Side-chain preferences of an antibody Fv against AcuB

An arginine on a helix of AcuB, an acetoin utilization protein from Pseudomonadota, was where the two chains of this antibody Fv met on their target. The rest of the site ran along that helix, into the following loop and across to a nearby strand. Every structure and outcome here was a model-based prediction, untested by experiment.

Target sequence: MMTVETIMSKSLVIVDVYDSLRKVKRIFDSSGFHHLLVVESGRLFGVISDRDLLKALSPTVGTVSETASDETTLNKRAHLIMTRNPVTLGPGARIYDAIEIFNSHDISCIPVVDDEHKPVGIISWRDILKSL

Starting design: VH: QVQLVQSGAEVKKPGASVKVSCKAFGYNFKGYAIHWVRQAPGQGLEWVGWINPYSGKTNYAQKFQGRVTMTRDTSISTAYMELSRLRSDDTAVYYCARLQPQGFSLDIWGQGTMVTVSS VL: DIQMTQSPSSVSASVGDRVTIACRASESVDNDLNWYQQRPGKAPQLLIYAASNLESGVPSRFSGSGSGTDFTLTINSLQPEDFATYYCQQTANYPFTFGGGTKLEIK

Here is the predicted structure of the unmutated complex.
Amino acid sequence: MMTVETIMSKSLVIVDVYDSLRKVKRIFDSSGFHHLLVVESGRLFGVISDRDLLKALSPTVGTVSETASDETTLNKRAHLIMTRNPVTLGPGARIYDAIEIFNSHDISCIPVVDDEHKPVGIISWRDILKSL
Amino acid sequence: QVQLVQSGAEVKKPGASVKVSCKAFGYNFKGYAIHWVRQAPGQGLEWVGWINPYSGKTNYAQKFQGRVTMTRDTSISTAYMELSRLRSDDTAVYYCARLQPQGFSLDIWGQGTMVTVSS
Amino acid sequence: DIQMTQSPSSVSASVGDRVTIACRASESVDNDLNWYQQRPGKAPQLLIYAASNLESGVPSRFSGSGSGTDFTLTINSLQPEDFATYYCQQTANYPFTFGGGTKLEIK
């Protein structure tokens, strides 16, 4: 029986609740990851998607037309835009549990957390499809 | 294993262009930005810019803006850096390196490509 | 641009010595500071990321400390393979500038 732990991505991208949107943007700009995990003291508090960031930023952020108002937005903290209390799984959960969550929720990833609520992985539809 | 392999040394005349390749092995190429860093003989490291292989988005140091173009071919897991209007002070070893987003550091480096611009 | 100033530019030391290398940023980079080792004729290798985190496979005799503008790389009990050039790099803001390097020489 395959568990979430056997197929999940362990290449996590994590920021602290107080990290700036500038840091969040820099991460998304320089990677192919579409989600990052937001923690405080190692415990998961939320998830930020690249779409969440886009909604929070004006169209001029990161261009030659960037304004002083854009700087203020980039200094805001990650917890202000994160999706709080995301749906999670334990590493021993079955793959079917992940499929059921994806089918019943409009989400693109599921954080995998240990018994202390610390992130140990993340699972996507792509991870499930690769396991077939 | 995980590695970046660069194209061979180039000798160019002033005014010419050079295109250096950087092929990725052993990891998801599209997941990690490729940075370019150069080092003139006997000198330190100088950041040139990066490309996101997923989106094609780039960011160049202002010093190179207008002369550098970074591209990639995801079908062969290869990044490219082209530097135009070469001059003698562009003589350097050019490195590609993978950005690790966790920690925001260059964790895997190519072997370097020597570009010599002779007068 | 954020200027990164390393000191000293070179240091001569013996096997077994403790060496410290300083890196100062012209403005705060929080903990977005990396250290690299470059042996002669080789590509740089990551040692320390985010000021104090040891990269996998790097010996524990290496350590990093500092935040804001002042950072230190420490090598305890130098080994023959540690004679190299060391670079700091900030990644807080573009362009991601490097320090001028510190050459660590034997003797």

Numbering is sequential along each chain and follows no antibody scheme, and binder residues are marked VH or VL. In the starting model the arginine, target Arg26, hydrogen-bonded to the backbone of VL Thr91 and Ala92 and lay against VL Phe96 and VH Phe104. CDR-H1 and CDR-H2 covered target Asp29 to His34, while CDR-H3 reached target Val13 and Ile14 on the strand.

With the binder carrying VL Ala92Gly, the first candidate, predicted affinity for the target rose. This CDR-L3 position hydrogen-bonded to target Arg26 through its backbone both before and after, so the contacts did not explain the gain, although glycine may have let the loop settle more easily. This became the running best.

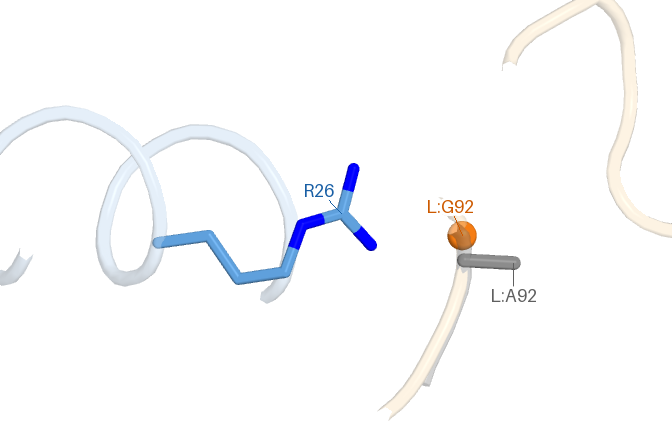
VL Ala92Gly beside target Arg26, with the old side chain in gray, the new in orange and target residues in blue. Each close-up shows one of several predicted models, with close polar atoms joined by dashes; a bond that most other predictions lack is treated as absent in the text.

The next candidate, VH Gln102Glu, was predicted to underperform the running best by a wide margin. The CDR-H3 glutamine had hydrogen-bonded to the backbone of target Ile14. Glutamate has a similar shape but adds a charge and lacks the amide donor, which may have mattered in these surroundings. The complex could not be placed reliably, leaving the cause uncertain, and the edit was dropped.

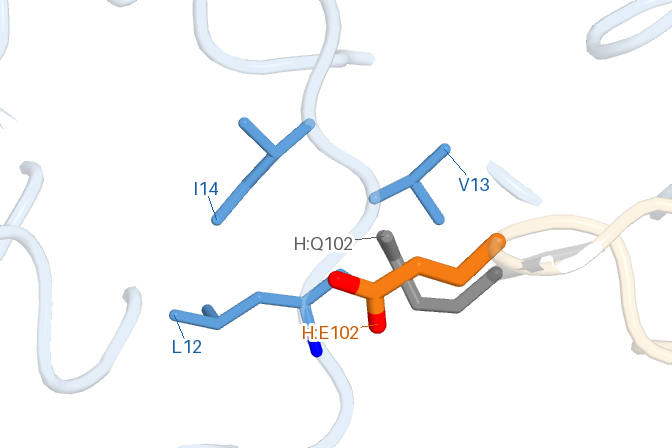
VH Gln102Glu with target Leu12, Val13 and Ile14.

With VH Pro101Ile, modelled binding went sharply down. The proline, also in CDR-H3, had rested against target Val13, Ser31 and Phe33, and no trustworthy pose emerged for isoleucine. Proline restrains a loop as well as offering a compact nonpolar surface, and hydrophobicity alone was probably no substitute. The proline stayed.

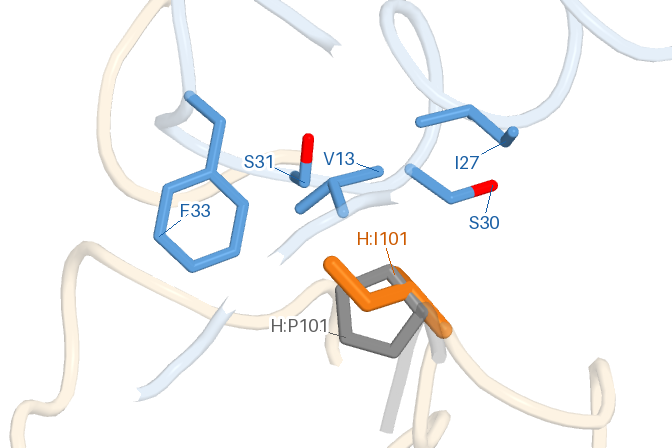
VH Pro101Ile with target Val13, Ile27, Ser31 and Phe33.

When VH Lys57Asn went ahead, the running best remained by far the better predicted binder. The CDR-H2 lysine had formed a salt bridge with target Asp29, despite the like charge of target Lys25 nearby. A shorter, neutral asparagine presumably forfeited that attraction, though its placement was too uncertain to confirm this. The lysine was kept.

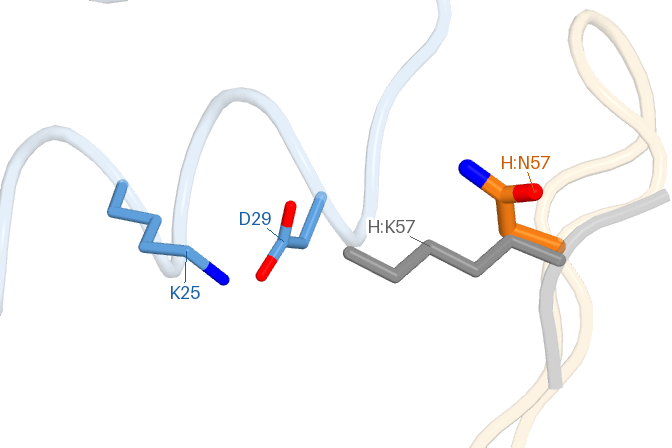
VH Lys57Asn with target Lys25 and Asp29.

Computed affinity after VH Asn52Val stood far below that of the running best. This CDR-H2 asparagine had hydrogen-bonded to the backbone of target Asp29 and Ser31, where the helix gave way to the loop. The variant yielded no dependable structure, but a valine side chain cannot make such bonds, which was a likely reason for the fall. The edit was discarded.

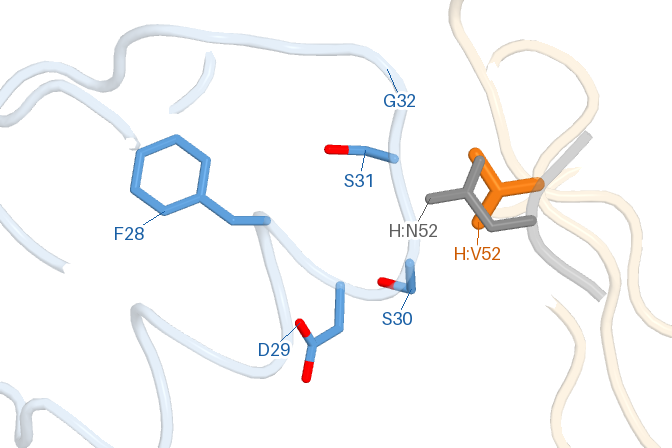
VH Asn52Val with the target stretch from Phe28 to Gly32.

By the model's reckoning, the VH Gly31Leu variant was a stronger binder than the running best. The backbone hydrogen bond from this CDR-H1 position to target Gly32 survived, and the new side chain lay against target Gly32 and Phe33. Nearby, VH Asn52 gained packing with target Ser30 and Ser31, while VH Pro101 left target Ser31 and VL Gly92 lost its bond to target Arg26. Covering the loop's nonpolar surface apparently outweighed those losses, and the leucine was carried forward.

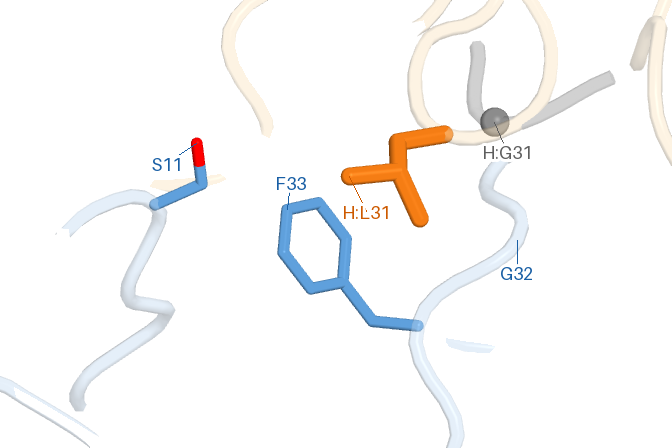
VH Gly31Leu with target Ser11, Gly32 and Phe33.

With the binder carrying both VH Tyr54His and VH Pro101Ile, its expected affinity fell steeply. In CDR-H2, the tyrosine had covered target Gly32 and His34, whereas histidine reached only the glycine. Isoleucine kept the proline's contacts with target Val13 and Phe33 and added target Ile27 and Ser31. VL Gly92 regained its bond to target Arg26, and VH Asn52 lost its packing against target Ser30. Blame could not be divided between the edits, although isoleucine had already fared badly alone. Neither was kept.

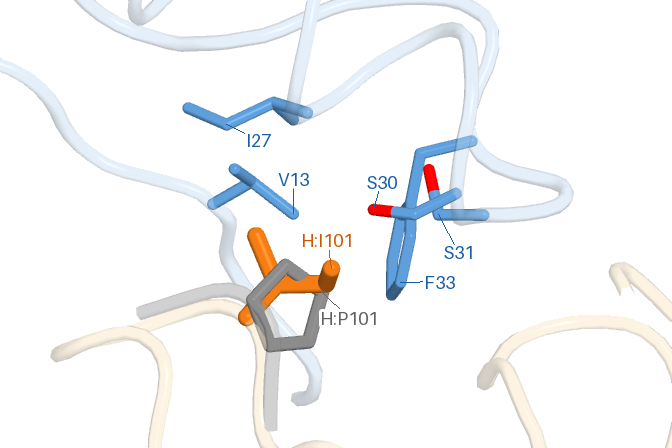
VH Pro101Ile with target Val13, Ile27, Ser30, Ser31 and Phe33.

Set against the running best, VH Asn52Ser underperformed in the prediction. Serine still touched target Ser30, but lost the packing against target Ser31 and the hydrogen bonds to the backbone of target Asp29 and Ser31. Taken with the valine result, this suggested that the position needed the reach and geometry of an amide, beyond mere polarity. The asparagine stayed.

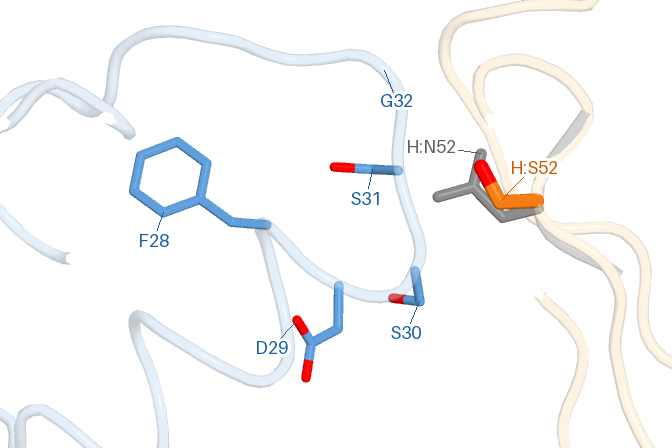
VH Asn52Ser with target Asp29, Ser30 and Ser31 and their neighbours.

With VH Tyr32Arg and VH Tyr54Gly together, modelled binding stayed about where it was. VH Tyr32 in CDR-H1 had hydrogen-bonded to target Ser11 and leaned on target Phe33, while arginine only grazed target Ser30. Glycine gave up the contacts of VH Tyr54 with target Gly32 and His34, and a salt bridge between VL Asp32 and target Arg26 also went. New packing may have compensated, with VH Lys57 against target Asp29 and VH Leu99 and Phe104 against target Ser30. The tyrosines thus looked less essential than their contacts implied, but the running best was unchanged.

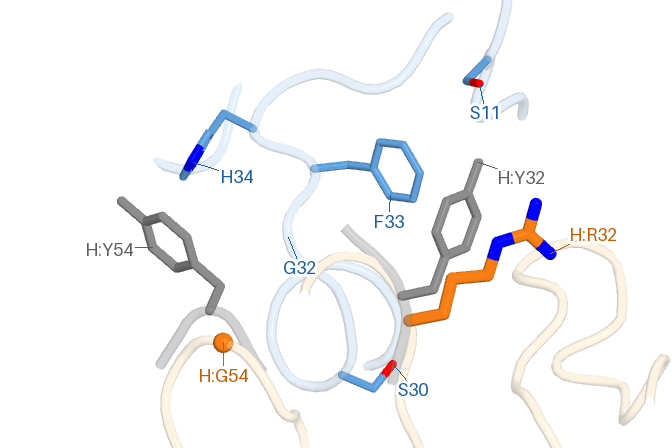
VH Tyr32Arg and VH Tyr54Gly with target Ser11, Ser30, Gly32, Phe33 and His34.

When VH Leu31Tyr went ahead, the running best was still the better binder in the model. Tyrosine made the same backbone bond to target Gly32 and likewise covered target Gly32 and Phe33, and VL Gly92 recovered its bond to target Arg26. The contacts offered no reason for the decline. Perhaps the large, rigid ring suited this surface less well than leucine, which was retained.

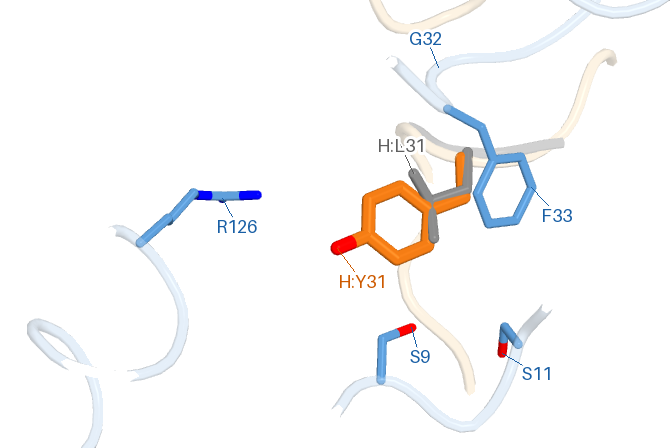
VH Leu31Tyr with target Ser9, Ser11, Gly32, Phe33 and Arg126.

Predicted affinity after VH Leu99Asn and VH Gln102Glu stood above that of the running best. In CDR-H3, the asparagine only brushed target Ser30, as the leucine had, while the glutamate gave up the glutamine's bond and packing with target Ile14 for a faint contact with target Leu12. VH Lys30 gained a backbone hydrogen bond with target Gly32 and VH Lys57 settled against target Asp29, but VH Pro101 left target Phe33. Glutamate had done very poorly alone in an earlier background, so its effect seemed to depend on context. Neither edit could be credited separately, and both were carried forward.

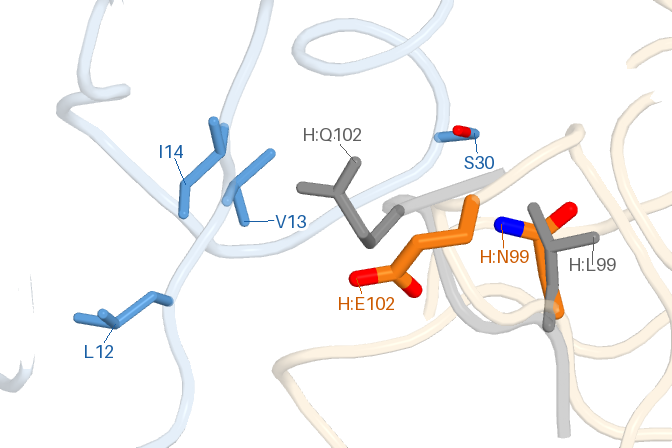
VH Gln102Glu and VH Leu99Asn with target Leu12, Val13, Ile14 and Ser30.

By the model's reckoning, the VL Thr91Asn variant was about as good a binder as the running best. Either residue hydrogen-bonded to target Arg26 through the CDR-L3 backbone, which probably explained why the exchange mattered so little. The threonine remained.

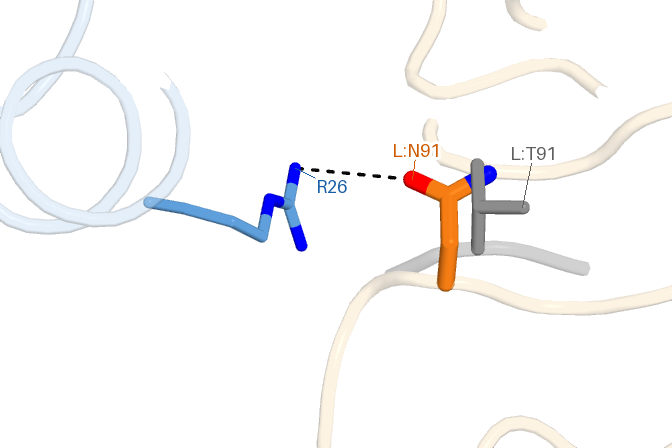
VL Thr91Asn with target Arg26.

With the binder carrying VH Gly103His, its computed affinity rose. The glycine had made no lasting contact, and histidine only just reached target Lys23 on the helix. Elsewhere in CDR-H3, however, VH Pro101 now lay against target Ile27 and Phe33, and VH Glu102 against target Val13. The benefit may therefore have come from a better seated loop. This candidate became the running best.

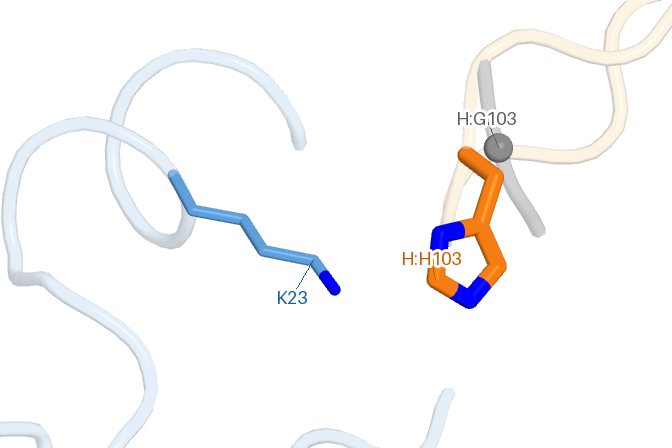
VH Gly103His with target Lys23.

The pairing of VH Asn99Asp and VH Pro101Ser was predicted to underperform the running best. Aspartate stayed at the fringe of target Ser30, like the asparagine before it. Serine only skimmed target Ser31 and the proline's former partners, target Val13, Ile27 and Phe33, and VH Phe104 came away from target Ser30. Poorer cover of the hydrophobic patch was a plausible cause, though the added charge could also have contributed. Both edits were dropped.

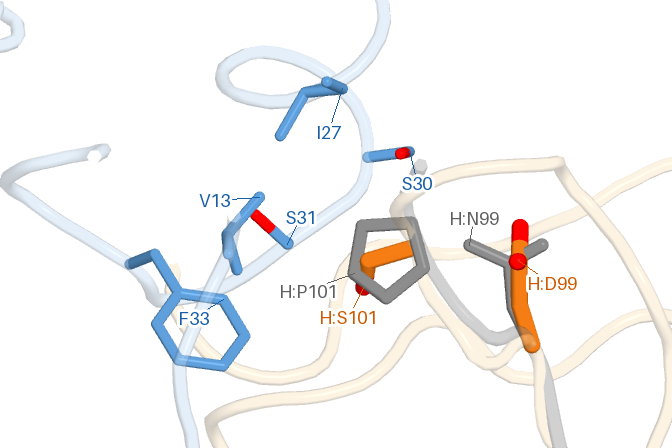
VH Pro101Ser and VH Asn99Asp with target Val13, Ile27, Ser30, Ser31 and Phe33.

The best design overall combined VL Ala92Gly with VH Gly31Leu, Leu99Asn, Gln102Glu and Gly103His. It was predicted to bind far better than the starting design, and its interface was modelled with confidence.

Final design: VH: QVQLVQSGAEVKKPGASVKVSCKAFGYNFKLYAIHWVRQAPGQGLEWVGWINPYSGKTNYAQKFQGRVTMTRDTSISTAYMELSRLRSDDTAVYYCARNQPEHFSLDIWGQGTMVTVSS VL: DIQMTQSPSSVSASVGDRVTIACRASESVDNDLNWYQQRPGKAPQLLIYAASNLESGVPSRFSGSGSGTDFTLTINSLQPEDFATYYCQQTGNYPFTFGGGTKLEIK

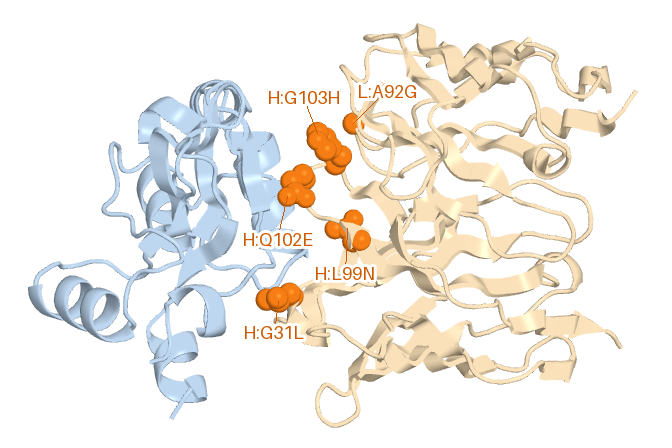
The whole final complex, with the target in pale blue, the binder in pale orange and side chains that differ from the start as orange spheres.

Taken together, the predictions favored a binder that held the end of the target helix with polar groups and covered the neighbouring surface with nonpolar ones. That meant an amide at VH 52 for the backbone of target Asp29 and Ser31, a lysine at VH 57 for the charge of target Asp29, a leucine at VH 31 over target Gly32 and Phe33, and a proline at VH 101 against target Val13, Ile27 and Phe33. Target Arg26 was met by VH Phe104 and the CDR-L3 backbone, with glycine preferred to alanine at VL 92. Histidine was favored at VH 103, and glutamate at VH 102 only in a background containing VH Asn99 and Leu31. The substitutions to avoid, on these predictions, were valine or serine at VH 52, asparagine at VH 57, tyrosine at VH 31, and isoleucine or, less certainly, serine at VH 101.